# Substitutions in a minibinder against ThiS

The target is thiamine biosynthesis protein ThiS from an Acidobacteriota bacterium.

Target sequence: MKLEINGEEKSFEWPLTLLSLIEQMGLKPDRVAVELNREIVSRDRWAQTNLADGDRLEIVHFVGGGRNSCSASSAANLDFPPGTPLVTSEIH

Starting binder sequence: PSIKELLEFAGNYVDSGGSLETFEKIASLFVEAAREDRRNAKRIAKIFRILGYQFVVEEIKNPKEKREAMMLYEETLSLLRRIAQ

Predicted starting complex, target first:
Amino acid sequence: MKLEINGEEKSFEWPLTLLSLIEQMGLKPDRVAVELNREIVSRDRWAQTNLADGDRLEIVHFVGGGRNSCSASSAANLDFPPGTPLVTSEIH
Amino acid sequence: PSIKELLEFAGNYVDSGGSLETFEKIASLFVEAAREDRRNAKRIAKIFRILGYQFVVEEIKNPKEKREAMMLYEETLSLLRRIAQ
Repeated sequence: MKLEINGEEKSFEWPLTLLSLIEQMGLKPDRVAVELNREIVSRDRWAQTNLADGDRLEIVHFVGGGRNSCSASSAANLDFPPGTPLVTSEIH
Repeated sequence: PSIKELLEFAGNYVDSGGSLETFEKIASLFVEAAREDRRNAKRIAKIFRILGYQFVVEEIKNPKEKREAMMLYEETLSLLRRIAQ
């Protein structure tokens, strides 16, 4: 199955839900907003939303947390698969 | 503000709880960012469309505030699109 995620094509195995996709990408569900085929999908529907070949997703990952004084500011350093466009806010 | 700063503020908004007042601040920051960096205004508008909608629907619990926030969301998105073009 091939999905377009944030403008880039990615391959995944069947079957796949939005929730399982988010988990495979290593994202925290409470820090992610998802648009599937131009429709925003609420978190309570992710487990019931099956993905199909050719689906288009826009995923916005936002970071939380306060300011760190020493070394806690690496909030966006979650382990992500290489080449995954995790944040749609990456410039260009 | 940069796109990175916008996403950090959005995270802080969720951590502190959703309200109409806080959403107004987010909307203002997105507009400011788009005016400051017109080359990224389309990307800023796309991010606000997705993130702002989720904030209004999922983070604001008061029905009256949610309705007002949805109106602000639509106005802000329209403005962002004009800035981008």

All structures and binding effects here are computed predictions, not measurements.

## 1. K46F+E58M

K46F+E58M, in binder helix 3, is predicted to diminish binding relative to the starting design, which remains the template. Binder K46 originally forms a salt bridge with target E58. The binder's own E58 rests against target S42, hydrogen-bonds to the backbone of target R43 and pairs with its charge. The variant cannot be placed reliably, but losing both charge pairs is a plausible cost.

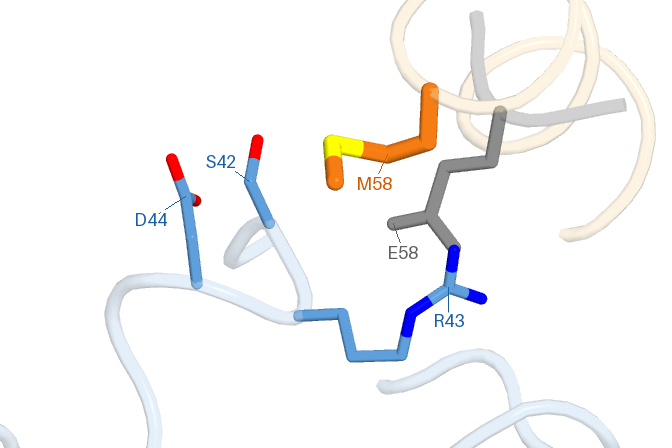
E58M near target S42, R43 and D44, with the old side chain gray, the new one orange and target residues blue. Throughout, dashed lines are the polar contacts of just the one model drawn; only those that persist from model to model count as bonds in the text.

## 2. V14F+E58L

V14F+E58L underperforms in silico and is dropped. In the template, V14 on helix 1 contacts target F62. Phenylalanine may crowd that spot, while leucine cannot reproduce the salt bridge to target R43. No dependable binding mode emerges, and the two effects cannot be separated.

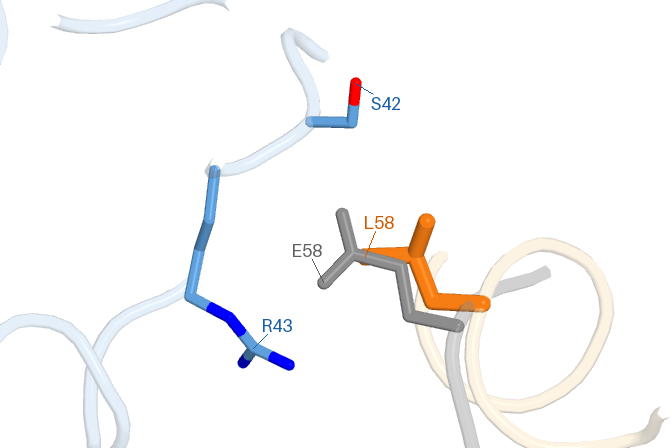
E58L beside target S42 and R43.

## 3. I47M

I47M, in helix 3, leaves predicted binding about the same, so the template stands. Isoleucine only grazes target V60, and methionine finds no lasting partner. The binder shifts and brings its A10 against target F62, without net benefit.

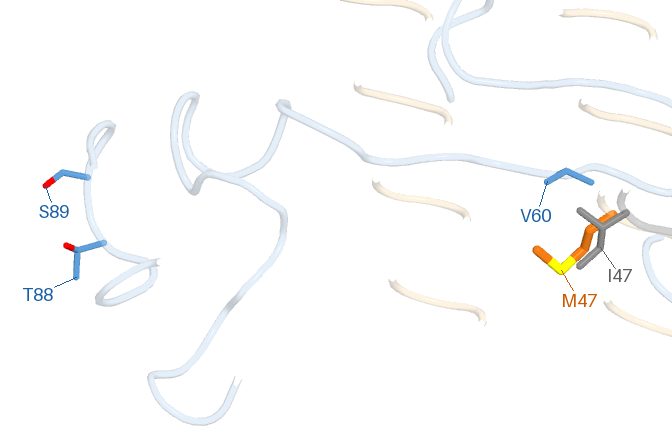
I47M with target V60, T88 and S89.

## 4. E8R

The helix 1 charge reversal E8R is computed to be neutral and is not kept. Glutamate lies against target V63, whereas arginine meets target G64 in a shifted complex. Binder G11 also loses its backbone hydrogen bond with target R31. Neither side chain forms a salt bridge, which may explain the indifference to charge.

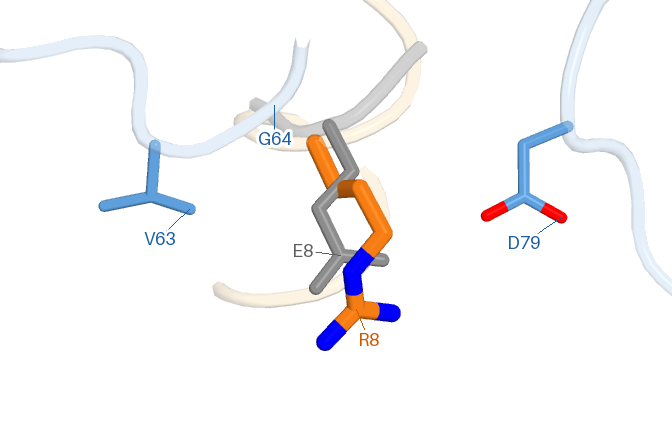
E8R near target V63, G64 and D79, with the old binder overlaid on the new pose.

## 5. Y53E

Y53E is computed to be unfavorable, and tyrosine stays. This helix 3 residue covers target I40 in the template. The variant's placement is uncertain, but a charged carboxylate is probably a poor replacement for an aromatic ring against a hydrophobic side chain.

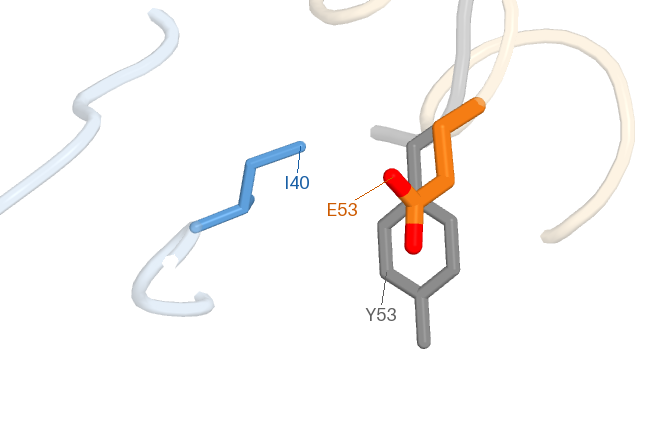
Y53E beside target I40.

## 6. N12M

With N12M, in helix 1, performance in silico is essentially unchanged, and the template is retained. Asparagine brushes target G64, G65 and G66, and methionine brushes G64 and G65, while the hydrogen bond between binder G11 and target R31 disappears. This glycine loop presumably offers a hydrophobic side chain little to grip.

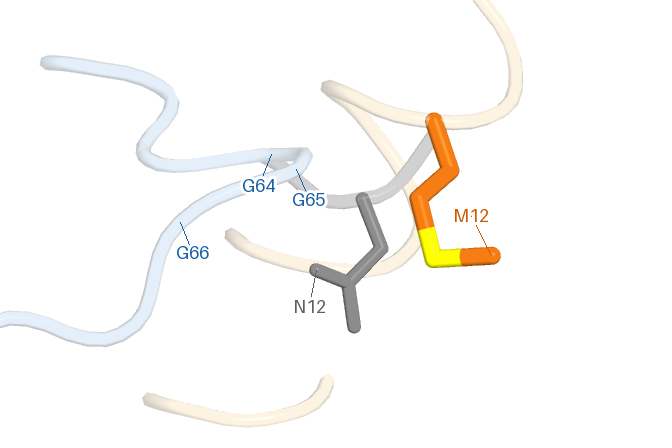
N12M alongside target G64, G65 and G66.

## 7. I50N+Q54M

I50N+Q54M is predicted to diminish binding sharply and is discarded. From helix 3, template I50 sits on target strand residues A33, E35, E58 and V60. Binder Q54 contacts target A33 and hydrogen-bonds to the backbone of target V32. The pair puts a polar group at a packing position and removes a hydrogen-bonding amide. Either could be costly, and there is no trustworthy model of the variant complex to consult.

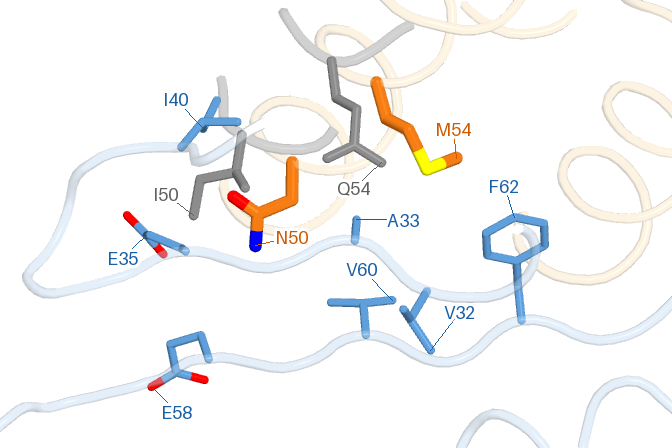
I50N+Q54M among target V32, A33, E35, I40, E58, V60 and F62.

## 8. A10Y

A10Y outperforms the template in silico and is carried forward. Alanine on helix 1 scarcely reaches target F62, whereas tyrosine packs against it, suggesting that the larger ring fills unused space beside this loop residue. The binder also repositions: its Q54 gains a hydrogen bond to target R43, and its I50 leaves target E58.

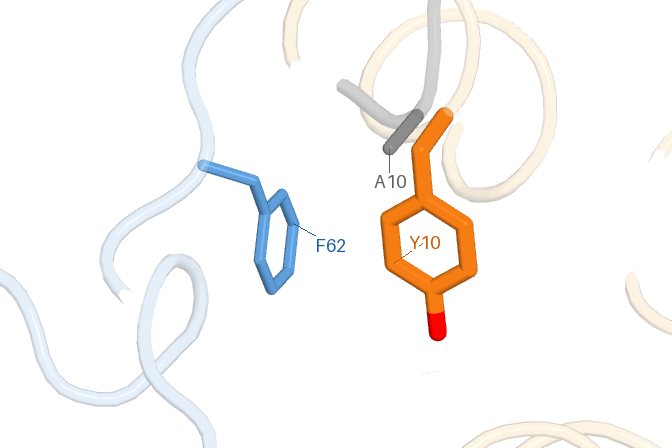
A10Y next to target F62.

## 9. G11Y+E58D

Against the A10Y template, G11Y+E58D is computed to be strongly unfavorable and is rejected. Template G11, on helix 1, makes a backbone hydrogen bond with target R31, and binder E58 engages target S42 and R43. The variant has no reliable docked structure. Tyrosine may be too bulky, aspartate may be too short despite keeping the charge, or both.

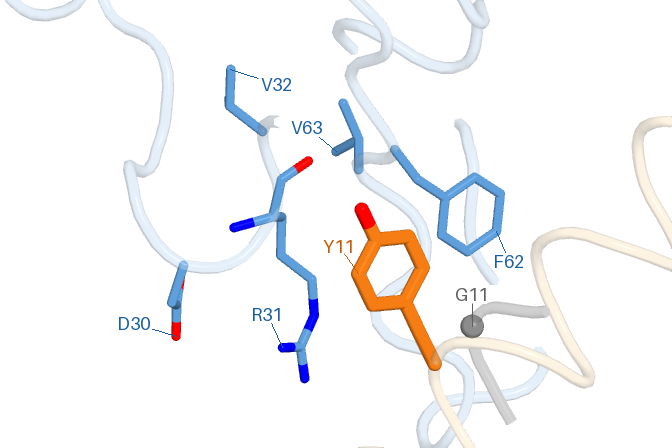
G11Y with target D30, R31, V32, F62 and V63.

## 10. E58W

On its own, E58W is predicted to diminish binding, so glutamate stays. Tryptophan lies against target S42, R43 and D44, but lacks glutamate's salt bridge and backbone hydrogen bond to target R43. The hydrogen bonds from binder G11 to target R31 and binder Q54 to target R43 also vanish. Broader packing apparently does not replace these polar interactions.

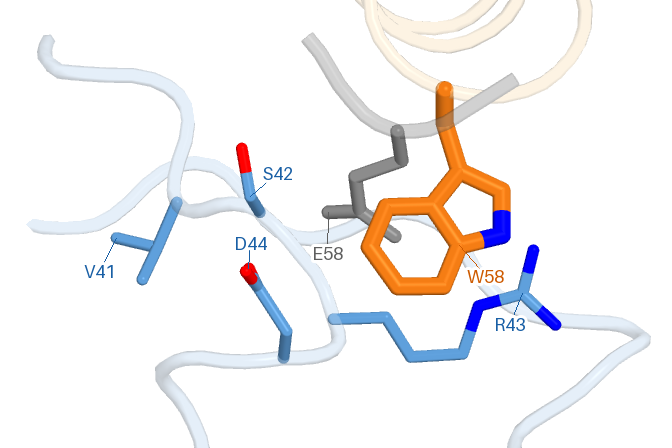
E58W near target V41, S42, R43 and D44.

## 11. V57T

V57T, in helix 3, is predicted to boost binding and joins A10Y in the template. Threonine swaps a methyl group for a hydroxyl, and the binder settles differently on the target. Neither residue makes a persistent target contact, so the contacts do not explain the gain.

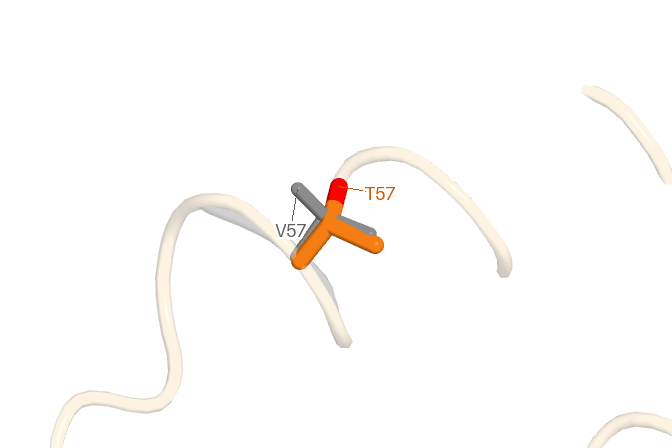
V57T, with the old binder overlaid on the new pose and no target residue close enough to draw.

## 12. P1M+F9R

P1M+F9R is computed to be favorable, and both substitutions enter the template. Position 1, in the binder's terminal loop, has no stable target partner before or after. On helix 1, F9 contacts target F80, while arginine holds no lasting contact. Losing an aromatic contact does not readily explain an improvement, and neither substitution can be credited alone.

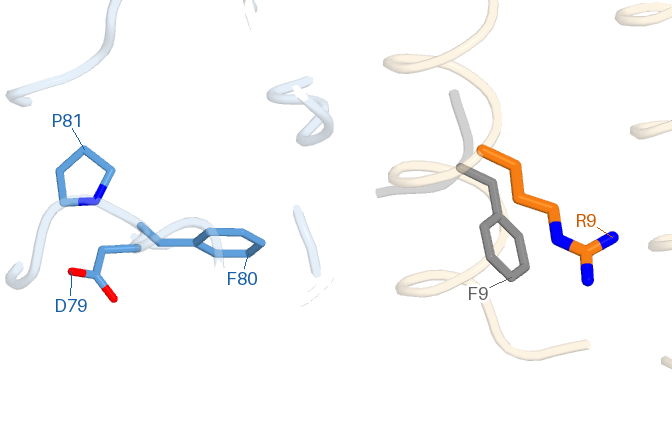
F9R near target D79, F80 and P81.

## 13. E8N+Y10V

The helix 1 variant E8N+Y10V underperforms by a wide margin in silico and is set aside. Position 8 is peripheral: glutamate skims target V63, G64 and A76, and asparagine skims only G64. Valine, however, gives up tyrosine's packing with target F62, and binder Q54 loses its hydrogen bond to target R43. New contacts from binder I47 to target V60 and binder I50 to target E58 do not compensate. Given variant 8, losing tyrosine is the likelier cause, though it is not isolated here.

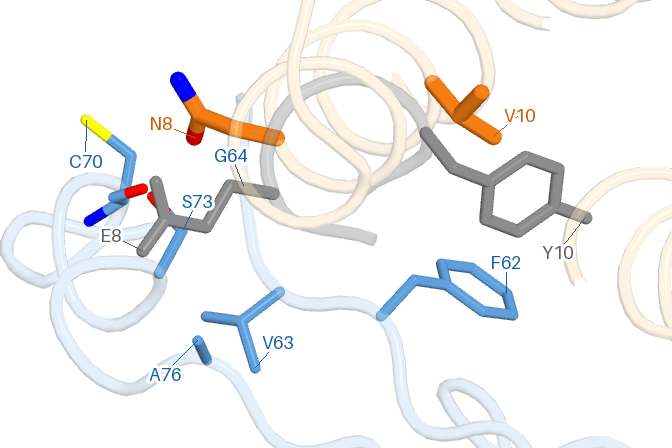
E8N+Y10V with target F62, V63, G64, C70, S73 and A76.

## 14. R43E

R43E, in binder helix 3, makes no appreciable difference to predicted binding and is not adopted. Arginine has no consistent target contact, while glutamate lands near the like charge of target E90. Binder K46 also stops packing against target E58. Both changes appear to be tolerated.

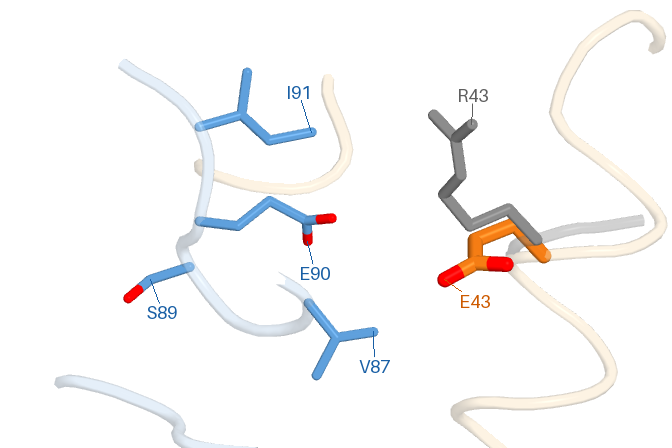
Binder R43E near target V87, S89, E90 and I91.

## 15. G11M

G11M underperforms in silico, leaving the template unchanged. Glycine in this template lightly touches target R31 and the loop from F62 to G65. Methionine presses against target R31, F62, V63 and G64, but binder N12 loses its hydrogen bond to the backbone of target G65. A large side chain here may disturb the fit of helix 1 against the loop, which would also agree with variant 9.

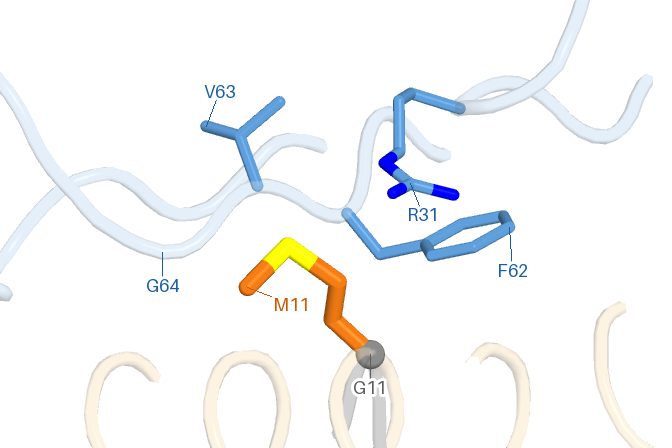
G11M among target R31, F62, V63 and G64, with the old binder overlaid on the new pose.

## 16. Y10I+L51A

Y10I+L51A is predicted to diminish binding greatly and is not carried forward. Both positions still contact target F62, but with smaller side chains. Alanine on helix 3 no longer reaches target V60 as leucine does, and the hydrogen bond from binder Q54 to target R43 is lost. Thinner hydrophobic packing is a reasonable explanation, although each substitution's share is unknown.

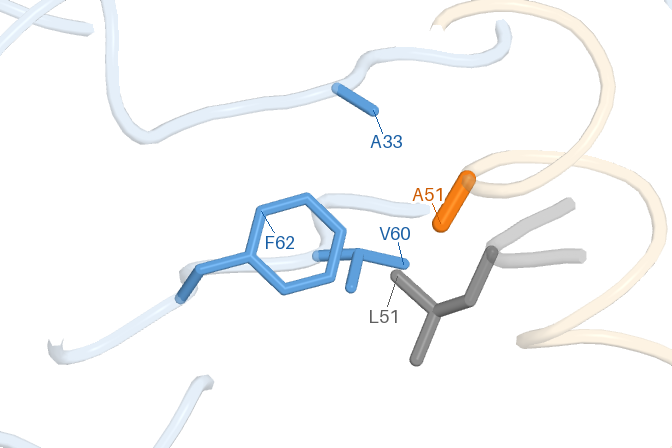
L51A beside target A33, V60 and F62.

## Final design

The best design is variant 12, which carries P1M+F9R+A10Y+V57T. It far outperforms the starting binder in silico, and its interface is modelled with confidence.

Final binder sequence: MSIKELLERYGNYVDSGGSLETFEKIASLFVEAAREDRRNAKRIAKIFRILGYQFVTEEIKNPKEKREAMMLYEETLSLLRRIAQ

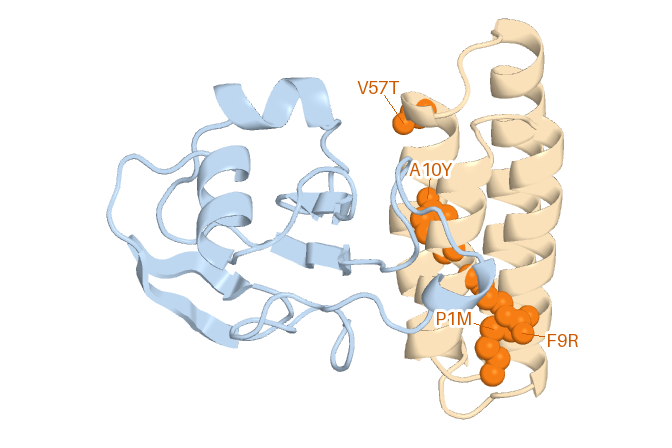
The final complex, with the target pale blue, the binder pale orange and side chains that differ from the start as orange spheres.

## What the predictions favor

The predictions favor a hydrophobic cluster around target F62, built from binder L7, Y10, V14 and L51, with tyrosine preferred over alanine at position 10. Binder I50 and L51 extend this packing over the target strands at A33 and V60, and binder Y53 covers target I40.

Polar partners surround that patch. Binder E58 and E59 pair with target R43, and every variant that replaces binder E58 fares worse. Further salt bridges join binder D15, K46 and R49 to target R31, E58 and E35, respectively. The amide of binder Q54 bonds to target R43 and the target V32 backbone. Binder N12 bonds to the target G65 backbone, although the starting design tolerates its replacement. Binder T57 and the M1 and R9 pair are favored for reasons the contacts do not reveal.

The predictions argue against bulk at binder position 11, glutamate at 53 and hydrophobic replacements at 58. On the evidence of paired substitutions, they also disfavor shrinking Y10 and L51 together, or giving up both the hydrophobic I50 and the hydrogen-bonding Q54.